# Binder mutations at a hydrophobic site on an SRPBCC family protein

A lone arginine stands out among the prolines and leucines at this site on an SRPBCC family protein from Actinomycetota. The starting design is an 86-residue minibinder that meets the site with three helices. All structures and binding effects described here are computed, not measured.

Target sequence, possibly one domain of the protein: MDGYCESTLSTPSERISRPMPTPTRVHVTHRFVSPPEVVFAALSEHENLGPLFLAKIGRVRDGDTSRNGVGSTRSLKLGPLPAFEETTITSEPNSLIEYRITKGGPLRGHWGVQKFTPTTDGGTELDYTIGFDAPVPGLAAIVGKALTSSISKNLSSLAP

Starting binder sequence: QNDDDDDDEAELLQVAFFLLYAASFLEEFNNGDGDIDDLLRIFRILKRFARRFLGKFRPDDEEHREIAALAIRFAREFSRRVEERQ

Here is the predicted structure of the unmutated complex.
């Protein structure tokens, strides 16, 4: 990084208007006995995630500077449907993963966020949110409920 | 192990995700952007999912009723569009 200077921007014309985030459709919390480095590694490994998403997972490419870091991309195949791709946009070690659908799929404005917080007993609290919209809001809600249920049931398979 | 619950959830997710594909495609097709080969492919998949879903349909489940209504509407709309193209 070229040492970009952080400045306090107080001028409204310099603030790029961010698009409104799409609705949160999934919000799961989970307490792991495992420490953050174990949990973060497990969630970063794309091929582990099939049970969470009820999908067959493939690896499309490694990240820009590390195998599972920023730029790393997985394909997701839900039964006979066309595969779509999700790319890691943020990877802060042991702390934060953010990702987006970057190719395919019918979801609009998709985002995923996984926050990892150490607990006082040496474990990890995961706070996992996924947002998206869709052309049929009722179906978006149904997809969100199915993912919430599957993620809640299957997170424990990734680490104690 | 409770594999039956996972299979049902996977199928619900697949059907819901597919109907979102169908809805997005109908928007593109109505705007003149869609390909007829994709229309036919989506229609075949929709018929297959509708057949399977009817076998597991629970009429007292609100989500099942919503999905069934949408699937019927989309199947009718796709069929009409296919007939118009022919």
């Amino acid at each position: 990084m070229d040492g970009y200077c952080e400045s306090t921007l107080s001028t409204p014309s310099e603030r790029i208007s961010r698009p409104m985030p799409t609705p949160t459709r999934v919000h799961v919390t989970h307490r792991f006995v495992s420490p953050p480095e174990v949990v973060f590694a497990a969630l970063s490994e794309h091929e582990n995630l099939g049970p969470l998403f009820l999908a067959k997972i493939g690896r499309v490419r490694d990240g820009d500077t590390s195998r599972n870091g920023v730029g790393s991309t997985r394909s997701l195949k839900l039964g006979p449907l066309p595969a779509f791709e999700e790319t890691t946009i943020t990877s802060e070690p042991n702390s934060l993963i953010e990702y987006r659908i970057t190719k395919g799929g019918p979801l609009r404005g998709h985002w995923g966020v996984q926050k990892f917080t150490p607990t006082t007993d040496g474990g990890t609290e995961l706070d996992y949110t996924i947002g998206f919209d869709a052309p049929v809001p009722g179906l978006a809600a149904i997809v969100g409920k199915a993912l919430t249920s599957s993620i809640s049931k299957n997170l424990s398979s990734l680490a104690p | 192990q409770n594999d039956d619950d996972d299979d049902d959830e996977a199928e619900l997710l697949q059907v819901a995700f597919f109907l979102l594909y169908a809805a997005s495609f109908l928007e593109e097709f109505n705007n003149g952007d869609g390909d007829i080969d994709d229309l036919l492919r989506i229609f075949r998949i929709l018929k297959r999912f509708a057949r399977r879903f009817l076998g597991k349909f629970r009429p007292d489940d609100e989500e099942h009723r919503e999905i069934a209504a949408l699937a019927i509407r989309f199947a009718r709309e796709f069929s009409r569009r296919v007939e118009e193209r022919q």

Every mutation is in the binder. Each variant is compared with the parent sequence, the best design up to that point.

## 1. Glu9Val + Phe17Met

Predicted affinity rises with Glu9Val + Phe17Met, and both enter the parent sequence. In helix 1, Glu9 forms a hydrogen bond to target Ser149 and a salt bridge with Lys153, whereas Val9 rests against target Leu54 and Ala146. Met17 keeps the phenylalanine's contacts with target Leu78, Pro106, Leu107 and Val143 but loses Leu81 and Phe84. Valine's nonpolar contact or methionine's flexibility could account for the gain.

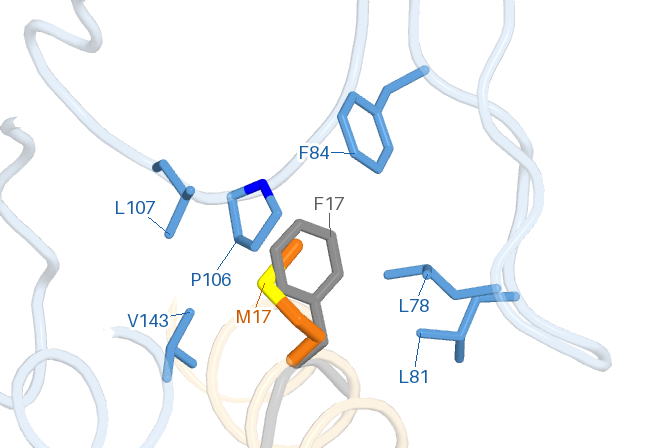
Phe17Met near target Leu78, Pro106 and Val143, with the old side chain gray, the new one orange and target residues blue. Only one of the repeated predictions is pictured each time, with dashes for its possible hydrogen bonds; a bond that most other predictions lack is treated as absent in the text.

## 2. Gln14Glu + Glu27Phe

Gln14Glu + Glu27Phe is predicted to be harmful. Glu14 still touches target Leu78, but now places a charge beside it. Phe27 gives up the salt bridge with target Arg108 and finds no lasting contact in return. Either change could be costly.

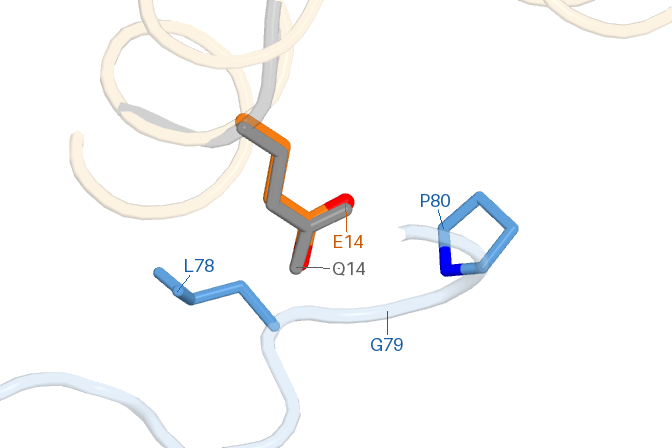
Gln14Glu beside target Leu78, Gly79 and Pro80.

## 3. Ser24Ile + Leu70His

Ser24Ile + Leu70His gives a better predicted binder and is carried forward. Ser24 only grazes target Pro106 and Pro135, while the larger isoleucine lies against both. In helix 3, His70 adds target Val136 to the leucine's contact with Leu139. Broader coverage of these loops may outweigh the accompanying loss of binder Glu27's salt bridge.

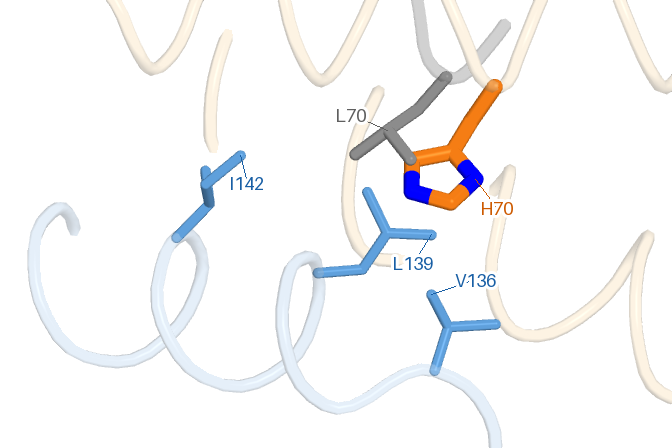
Leu70His with target Val136, Leu139 and Ile142.

## 4. Asp6Ala + Ile24Phe + His70Phe

With Asp6Ala + Ile24Phe + His70Phe, predicted affinity falls. Ala6 cannot keep the aspartate's salt bridge with target Lys153. Phe24 loses target Pro135 and scarcely reaches Pro106, so added bulk brings less contact. Phe70 retains target Val136 and Leu139, which makes the other two mutations the likelier causes.

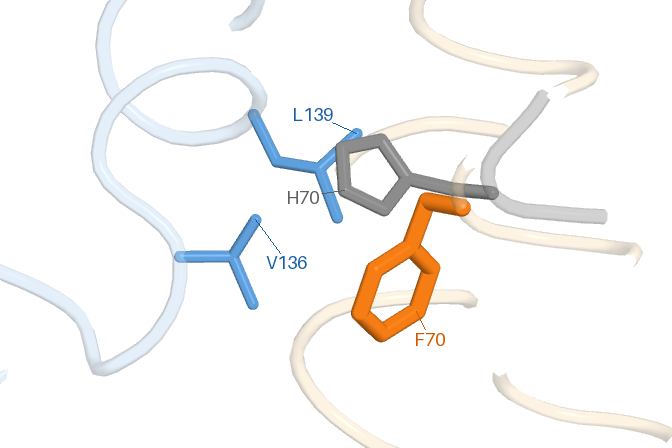
His70Phe next to target Val136 and Leu139.

## 5. Ala10Gly + Tyr21Gln

Ala10Gly + Tyr21Gln is predicted to be harmless but no improvement, so the parent sequence stays. Gly10 largely loses target Leu54. Tyr21 covers target Pro82, Gly105 and Pro106 and hydrogen-bonds to the Gly105 backbone, while Gln21 keeps only Pro106. The lost contacts appear dispensable here.

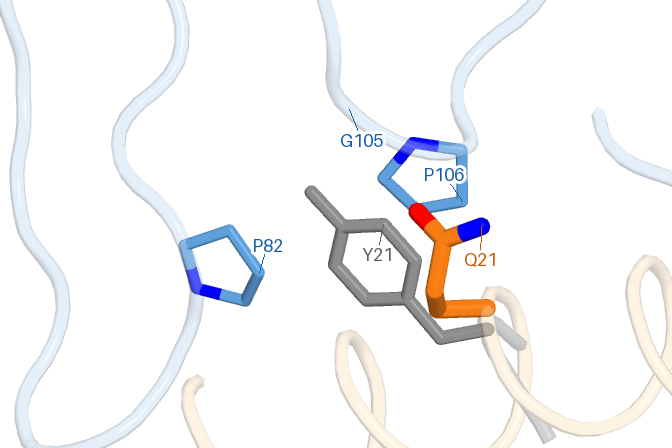
Tyr21Gln near target Pro82, Gly105 and Pro106.

## 6. Asn2Trp + Leu20Arg

Asn2Trp + Leu20Arg yields a far poorer predicted binder, which cannot be placed reliably on the target. In the parent sequence, Asn2 makes a backbone hydrogen bond with target Lys153, and Leu20 sits among target Pro106, Ala134, Val136 and Leu139. Burying a charge in that nonpolar pocket is the likelier problem, although Trp2 may contribute.

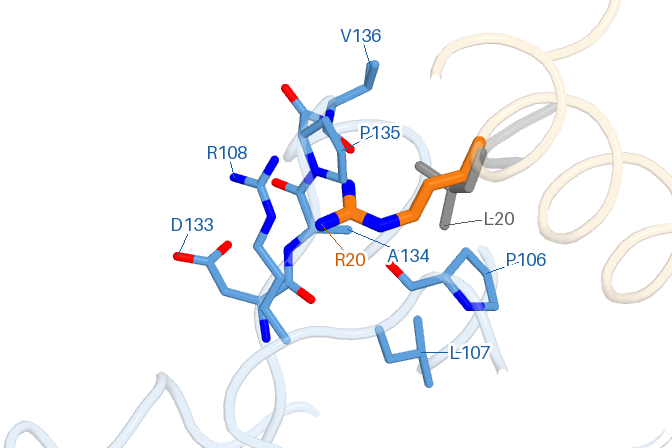
Leu20Arg, superposed on the parent's pose, near target Pro106, Arg108, Ala134 and Val136.

## 7. Phe18Glu + Phe49Trp

Predicted affinity falls for Phe18Glu + Phe49Trp. Both phenylalanines touch target Leu81, and Phe49, in helix 2, also meets Pro80. Glu18 keeps its contact but brings a carboxylate to the leucine, while Trp49 has no persistent partner. This loop seems to prefer the original nonpolar cover.

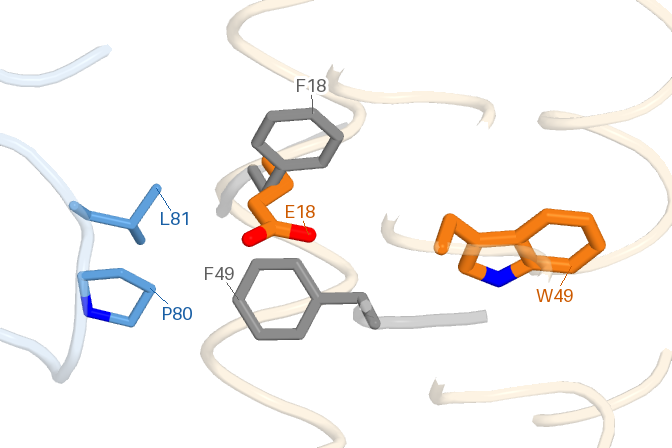
Phe18Glu + Phe49Trp at target Pro80 and Leu81.

## 8. Gln14Val + Ala16Leu + Leu19Lys

Gln14Val + Ala16Leu + Leu19Lys is predicted to be very harmful, and no dependable binding pose emerges. The original residues contact target Leu78, Ile142 and Leu139, respectively. Leucine may crowd a space suited to alanine, and lysine puts a charge where two leucines meet in the parent sequence. Neither explanation is tested separately.

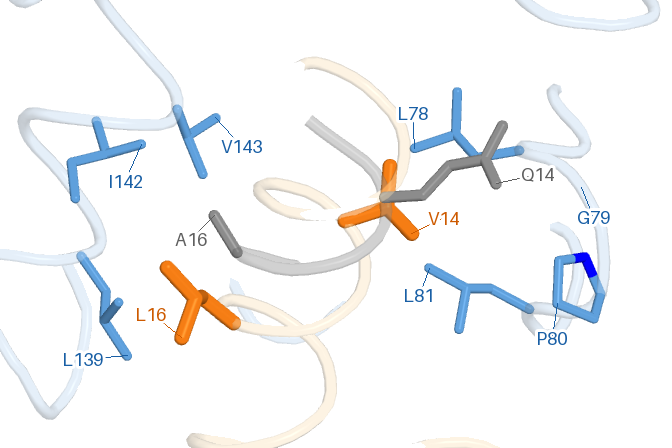
Gln14Val + Ala16Leu, overlaid on the parent's pose, near target Leu78, Leu139 and Ile142.

## 9. Leu13Phe + Ile24Asn + His70Gln

Leu13Phe + Ile24Asn + His70Gln is predicted to be helpful and becomes the parent sequence. Phe13 keeps the leucine's contacts with target Leu78, Val143, Ala146 and Leu147 and adds Leu54, which binder Val9 and Ala10 release. Asn24 still touches target Pro135 and now hydrogen-bonds to Arg108 and the Pro106 backbone. Gln70 preserves the histidine's contacts. A fuller pocket and new hydrogen bonds are both plausible sources of the gain.

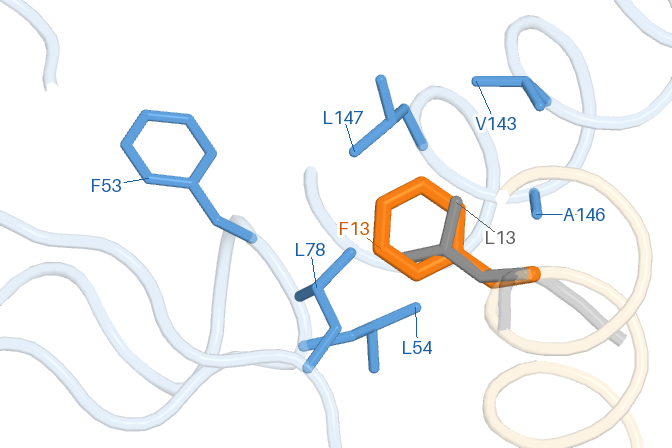
Leu13Phe among target Leu54, Leu78, Val143, Ala146 and Leu147.

## 10. Ala23Arg + Asn24Leu

Predicted affinity holds about level with Ala23Arg + Asn24Leu, and neither is kept. Arg23 lies against target Pro135, which alanine hardly reaches. Leu24 loses both of the asparagine's hydrogen bonds and only brushes target Gly105 and Pro106. The effects may cancel, or those bonds may contribute little.

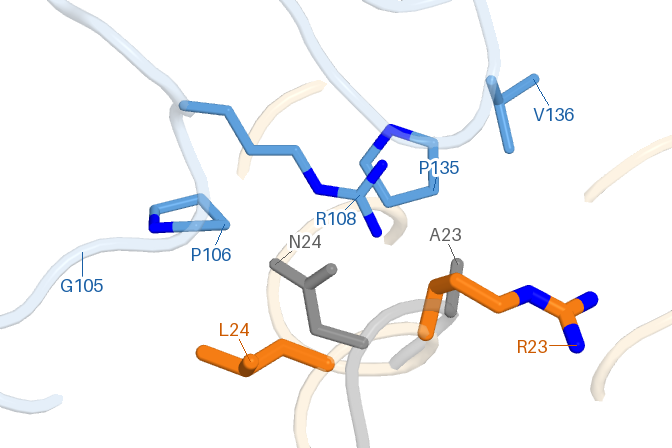
Ala23Arg + Asn24Leu near target Pro106, Arg108 and Pro135.

## 11. Glu63Lys + Ile67Ala

Predicted affinity falls sharply with Glu63Lys + Ile67Ala. Both original helix 3 residues rest on target Ile142, and Glu63 also forms a salt bridge with target Lys145. Neither replacement holds a contact. Charge repulsion and lost nonpolar bulk probably loosen this helix, as binder residues 66 and 70 also shed contacts.

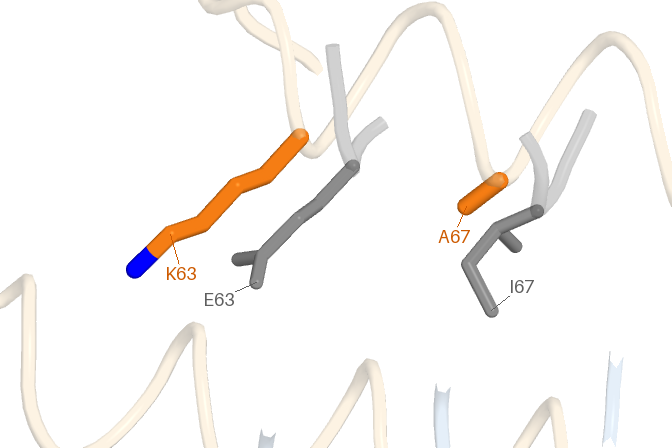
Glu63Lys + Ile67Ala, with the parent superposed on the new pose and no target residue near enough to draw.

## 12. Phe13Leu + Ala16Trp + Asn24Ile

Phe13Leu + Ala16Trp + Asn24Ile makes a much poorer predicted binder whose placement is uncertain. Leu13 and Ile24 occur together in an earlier parent sequence, so suspicion falls mainly on Trp16. Alanine there lies against target Ile142, where an indole ring may not fit. Variant 8, which also enlarges this residue, is consistent with that reading.

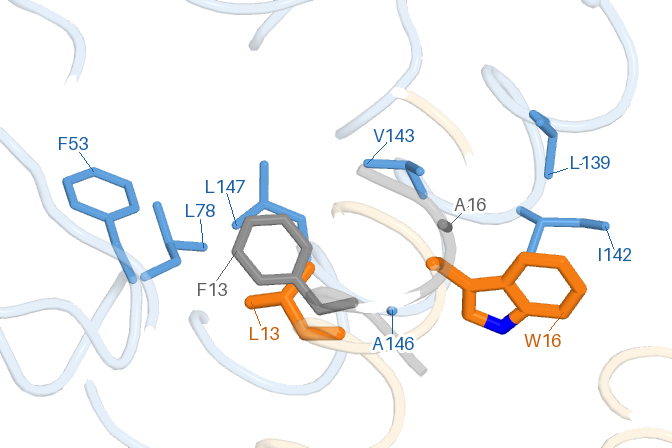
Phe13Leu + Ala16Trp with target Leu78, Leu139, Ile142 and Val143.

## 13. Asp6Asn + Phe13His + Glu66Lys + Gln70Pro

Asp6Asn + Phe13His + Glu66Lys + Gln70Pro is predicted to be harmful. Asn6 replaces the salt bridge to target Lys153 with a hydrogen bond. His13 brings a polar ring into the nonpolar pocket and loses target Leu147. Lys66 loses target Gly138, while Pro70 loses Val136 and may distort helix 3. Any of these could contribute.

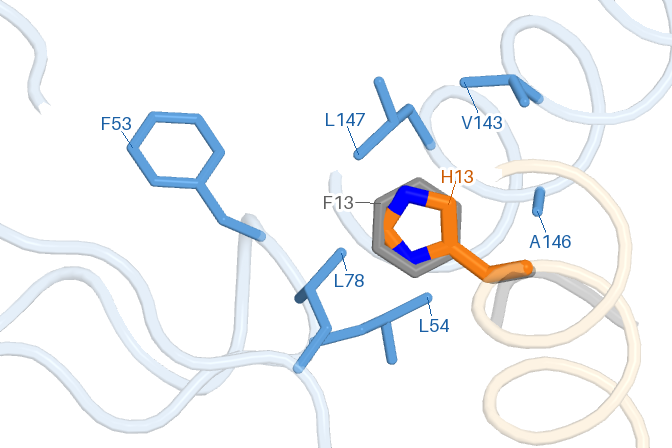
Phe13His among target Leu54, Leu78, Val143 and Leu147.

## 14. Phe13Trp + Phe18Glu

For Phe13Trp + Phe18Glu, predicted affinity falls steeply. Trp13 gains a hydrogen bond to the backbone of target Phe53 but loses Leu54 and Ala146. Glu18 again sets a charge against target Leu81. All three binder helices lose a contact, suggesting that the larger ring shifts the fit, though the glutamate may share responsibility.

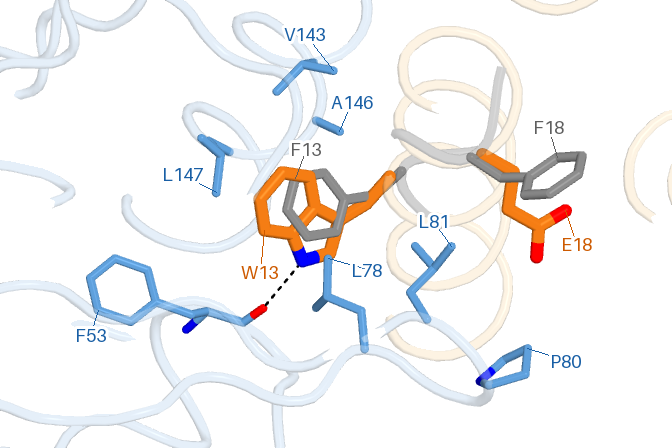
Phe13Trp + Phe18Glu near target Phe53, Leu78, Leu81 and Val143.

## 15. Leu19Val + Asn24Glu + Glu66Val

Leu19Val + Asn24Glu + Glu66Val is predicted to be strongly harmful. Val19 retains target Leu139, and Val66 keeps Ile142 but loses Gly138. Glu24 loses the asparagine's hydrogen bonds and forms no salt bridge with target Arg108. Valine's low helix propensity may matter, but the contacts do not explain the size of the effect.

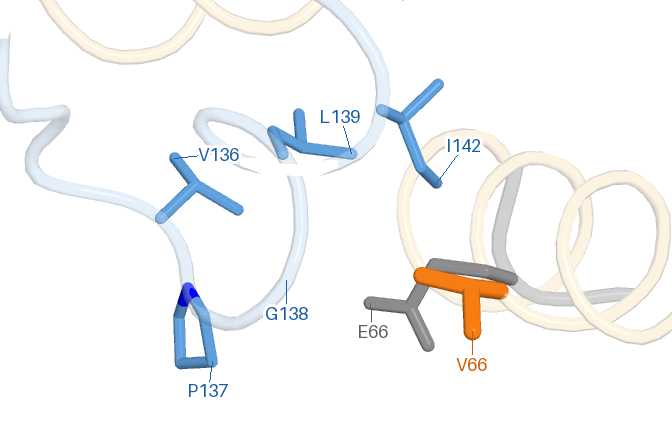
Glu66Val beside target Gly138, Leu139 and Ile142.

## 16. Leu20Ile + Lys47Arg + Glu66Thr + Gln70His

A better predicted binder results from Leu20Ile + Lys47Arg + Glu66Thr + Gln70His, and all four are retained. Ile20 keeps target Pro106, Ala134 and Leu139 but releases Pro135 and Val136, and binder Phe74 now meets Val136. His70 adds a hydrogen bond to the backbone of target Pro137. Thr66 keeps only target Ile142, and position 47 has no stable contact before or after. A closer fit of helix 3 may explain the gain, which comes even though binder Asn24 loses its bond to target Arg108.

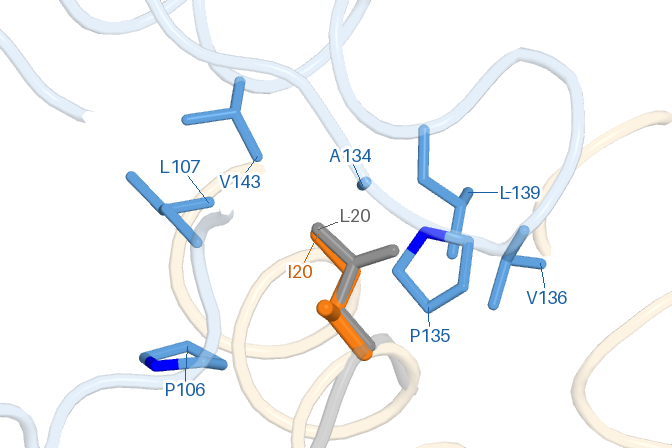
Leu20Ile among target Pro106, Ala134, Pro135, Val136 and Leu139.

## 17. Val9Trp + Gln14Asn

Val9Trp + Gln14Asn leaves predicted affinity essentially unchanged and is not adopted. Trp9 extends the valine's contact with target Ala146 to Lys145 and Ser149. Asn14 loses the glutamine's faint contact with the loop from target Leu78 to Leu81. Position 9 apparently has room for bulk without clearly benefiting from it.

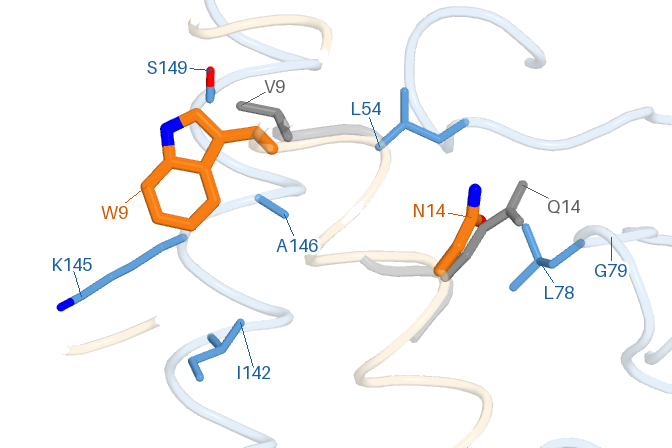
Val9Trp + Gln14Asn near target Leu78, Lys145, Ala146 and Ser149.

## Final design and target preferences

Variant 16 is the best design overall, with a confidently modelled interface and far better predicted binding than the start. It carries Glu9Val + Leu13Phe + Phe17Met + Leu20Ile + Ser24Asn + Lys47Arg + Glu66Thr + Leu70His.

Final binder sequence: QNDDDDDDVAELFQVAMFLIYAANFLEEFNNGDGDIDDLLRIFRILRRFARRFLGKFRPDDEEHRTIAAHAIRFAREFSRRVEERQ

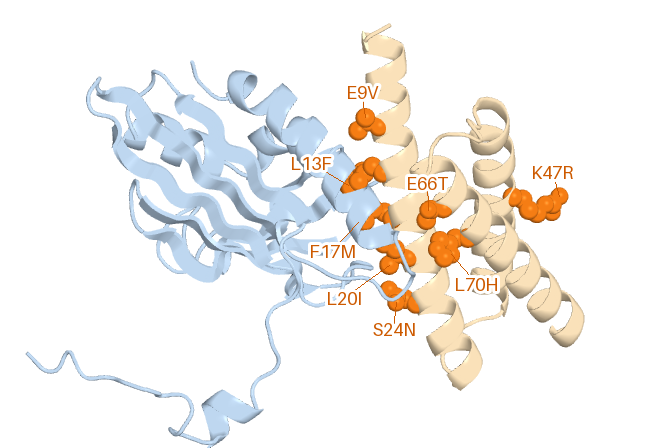
The final complex, with the target pale blue, the binder pale orange and side chains that differ from the start as orange spheres.

Although no mutation is tested alone, the predictions favor a nonpolar face on binder helix 1. Phenylalanine at position 13 fills the pocket between target Leu54, Leu78 and Leu147. Methionine at 17 and isoleucine at 20 cover the surface around target Pro106, and leucine at 19 meets target Leu139. Phenylalanines at binder positions 18 and 49 cover target Leu81 and Pro80.

Around this core, the favored designs pair binder Asp6 with target Lys153, Glu27 with target Arg108 and Glu63 with target Lys145. Binder Ile67 rests on target Ile142, while asparagine at 24 and histidine at 70 hydrogen-bond to the target's loop backbone. Binder positions 9, 10 and 21 appear more tolerant.

The predictions argue against enlarging binder Ala16, placing histidine or tryptophan at 13, introducing charge at 18, 19 or 20, and reversing the charge at 63 while trimming the side chain at 67.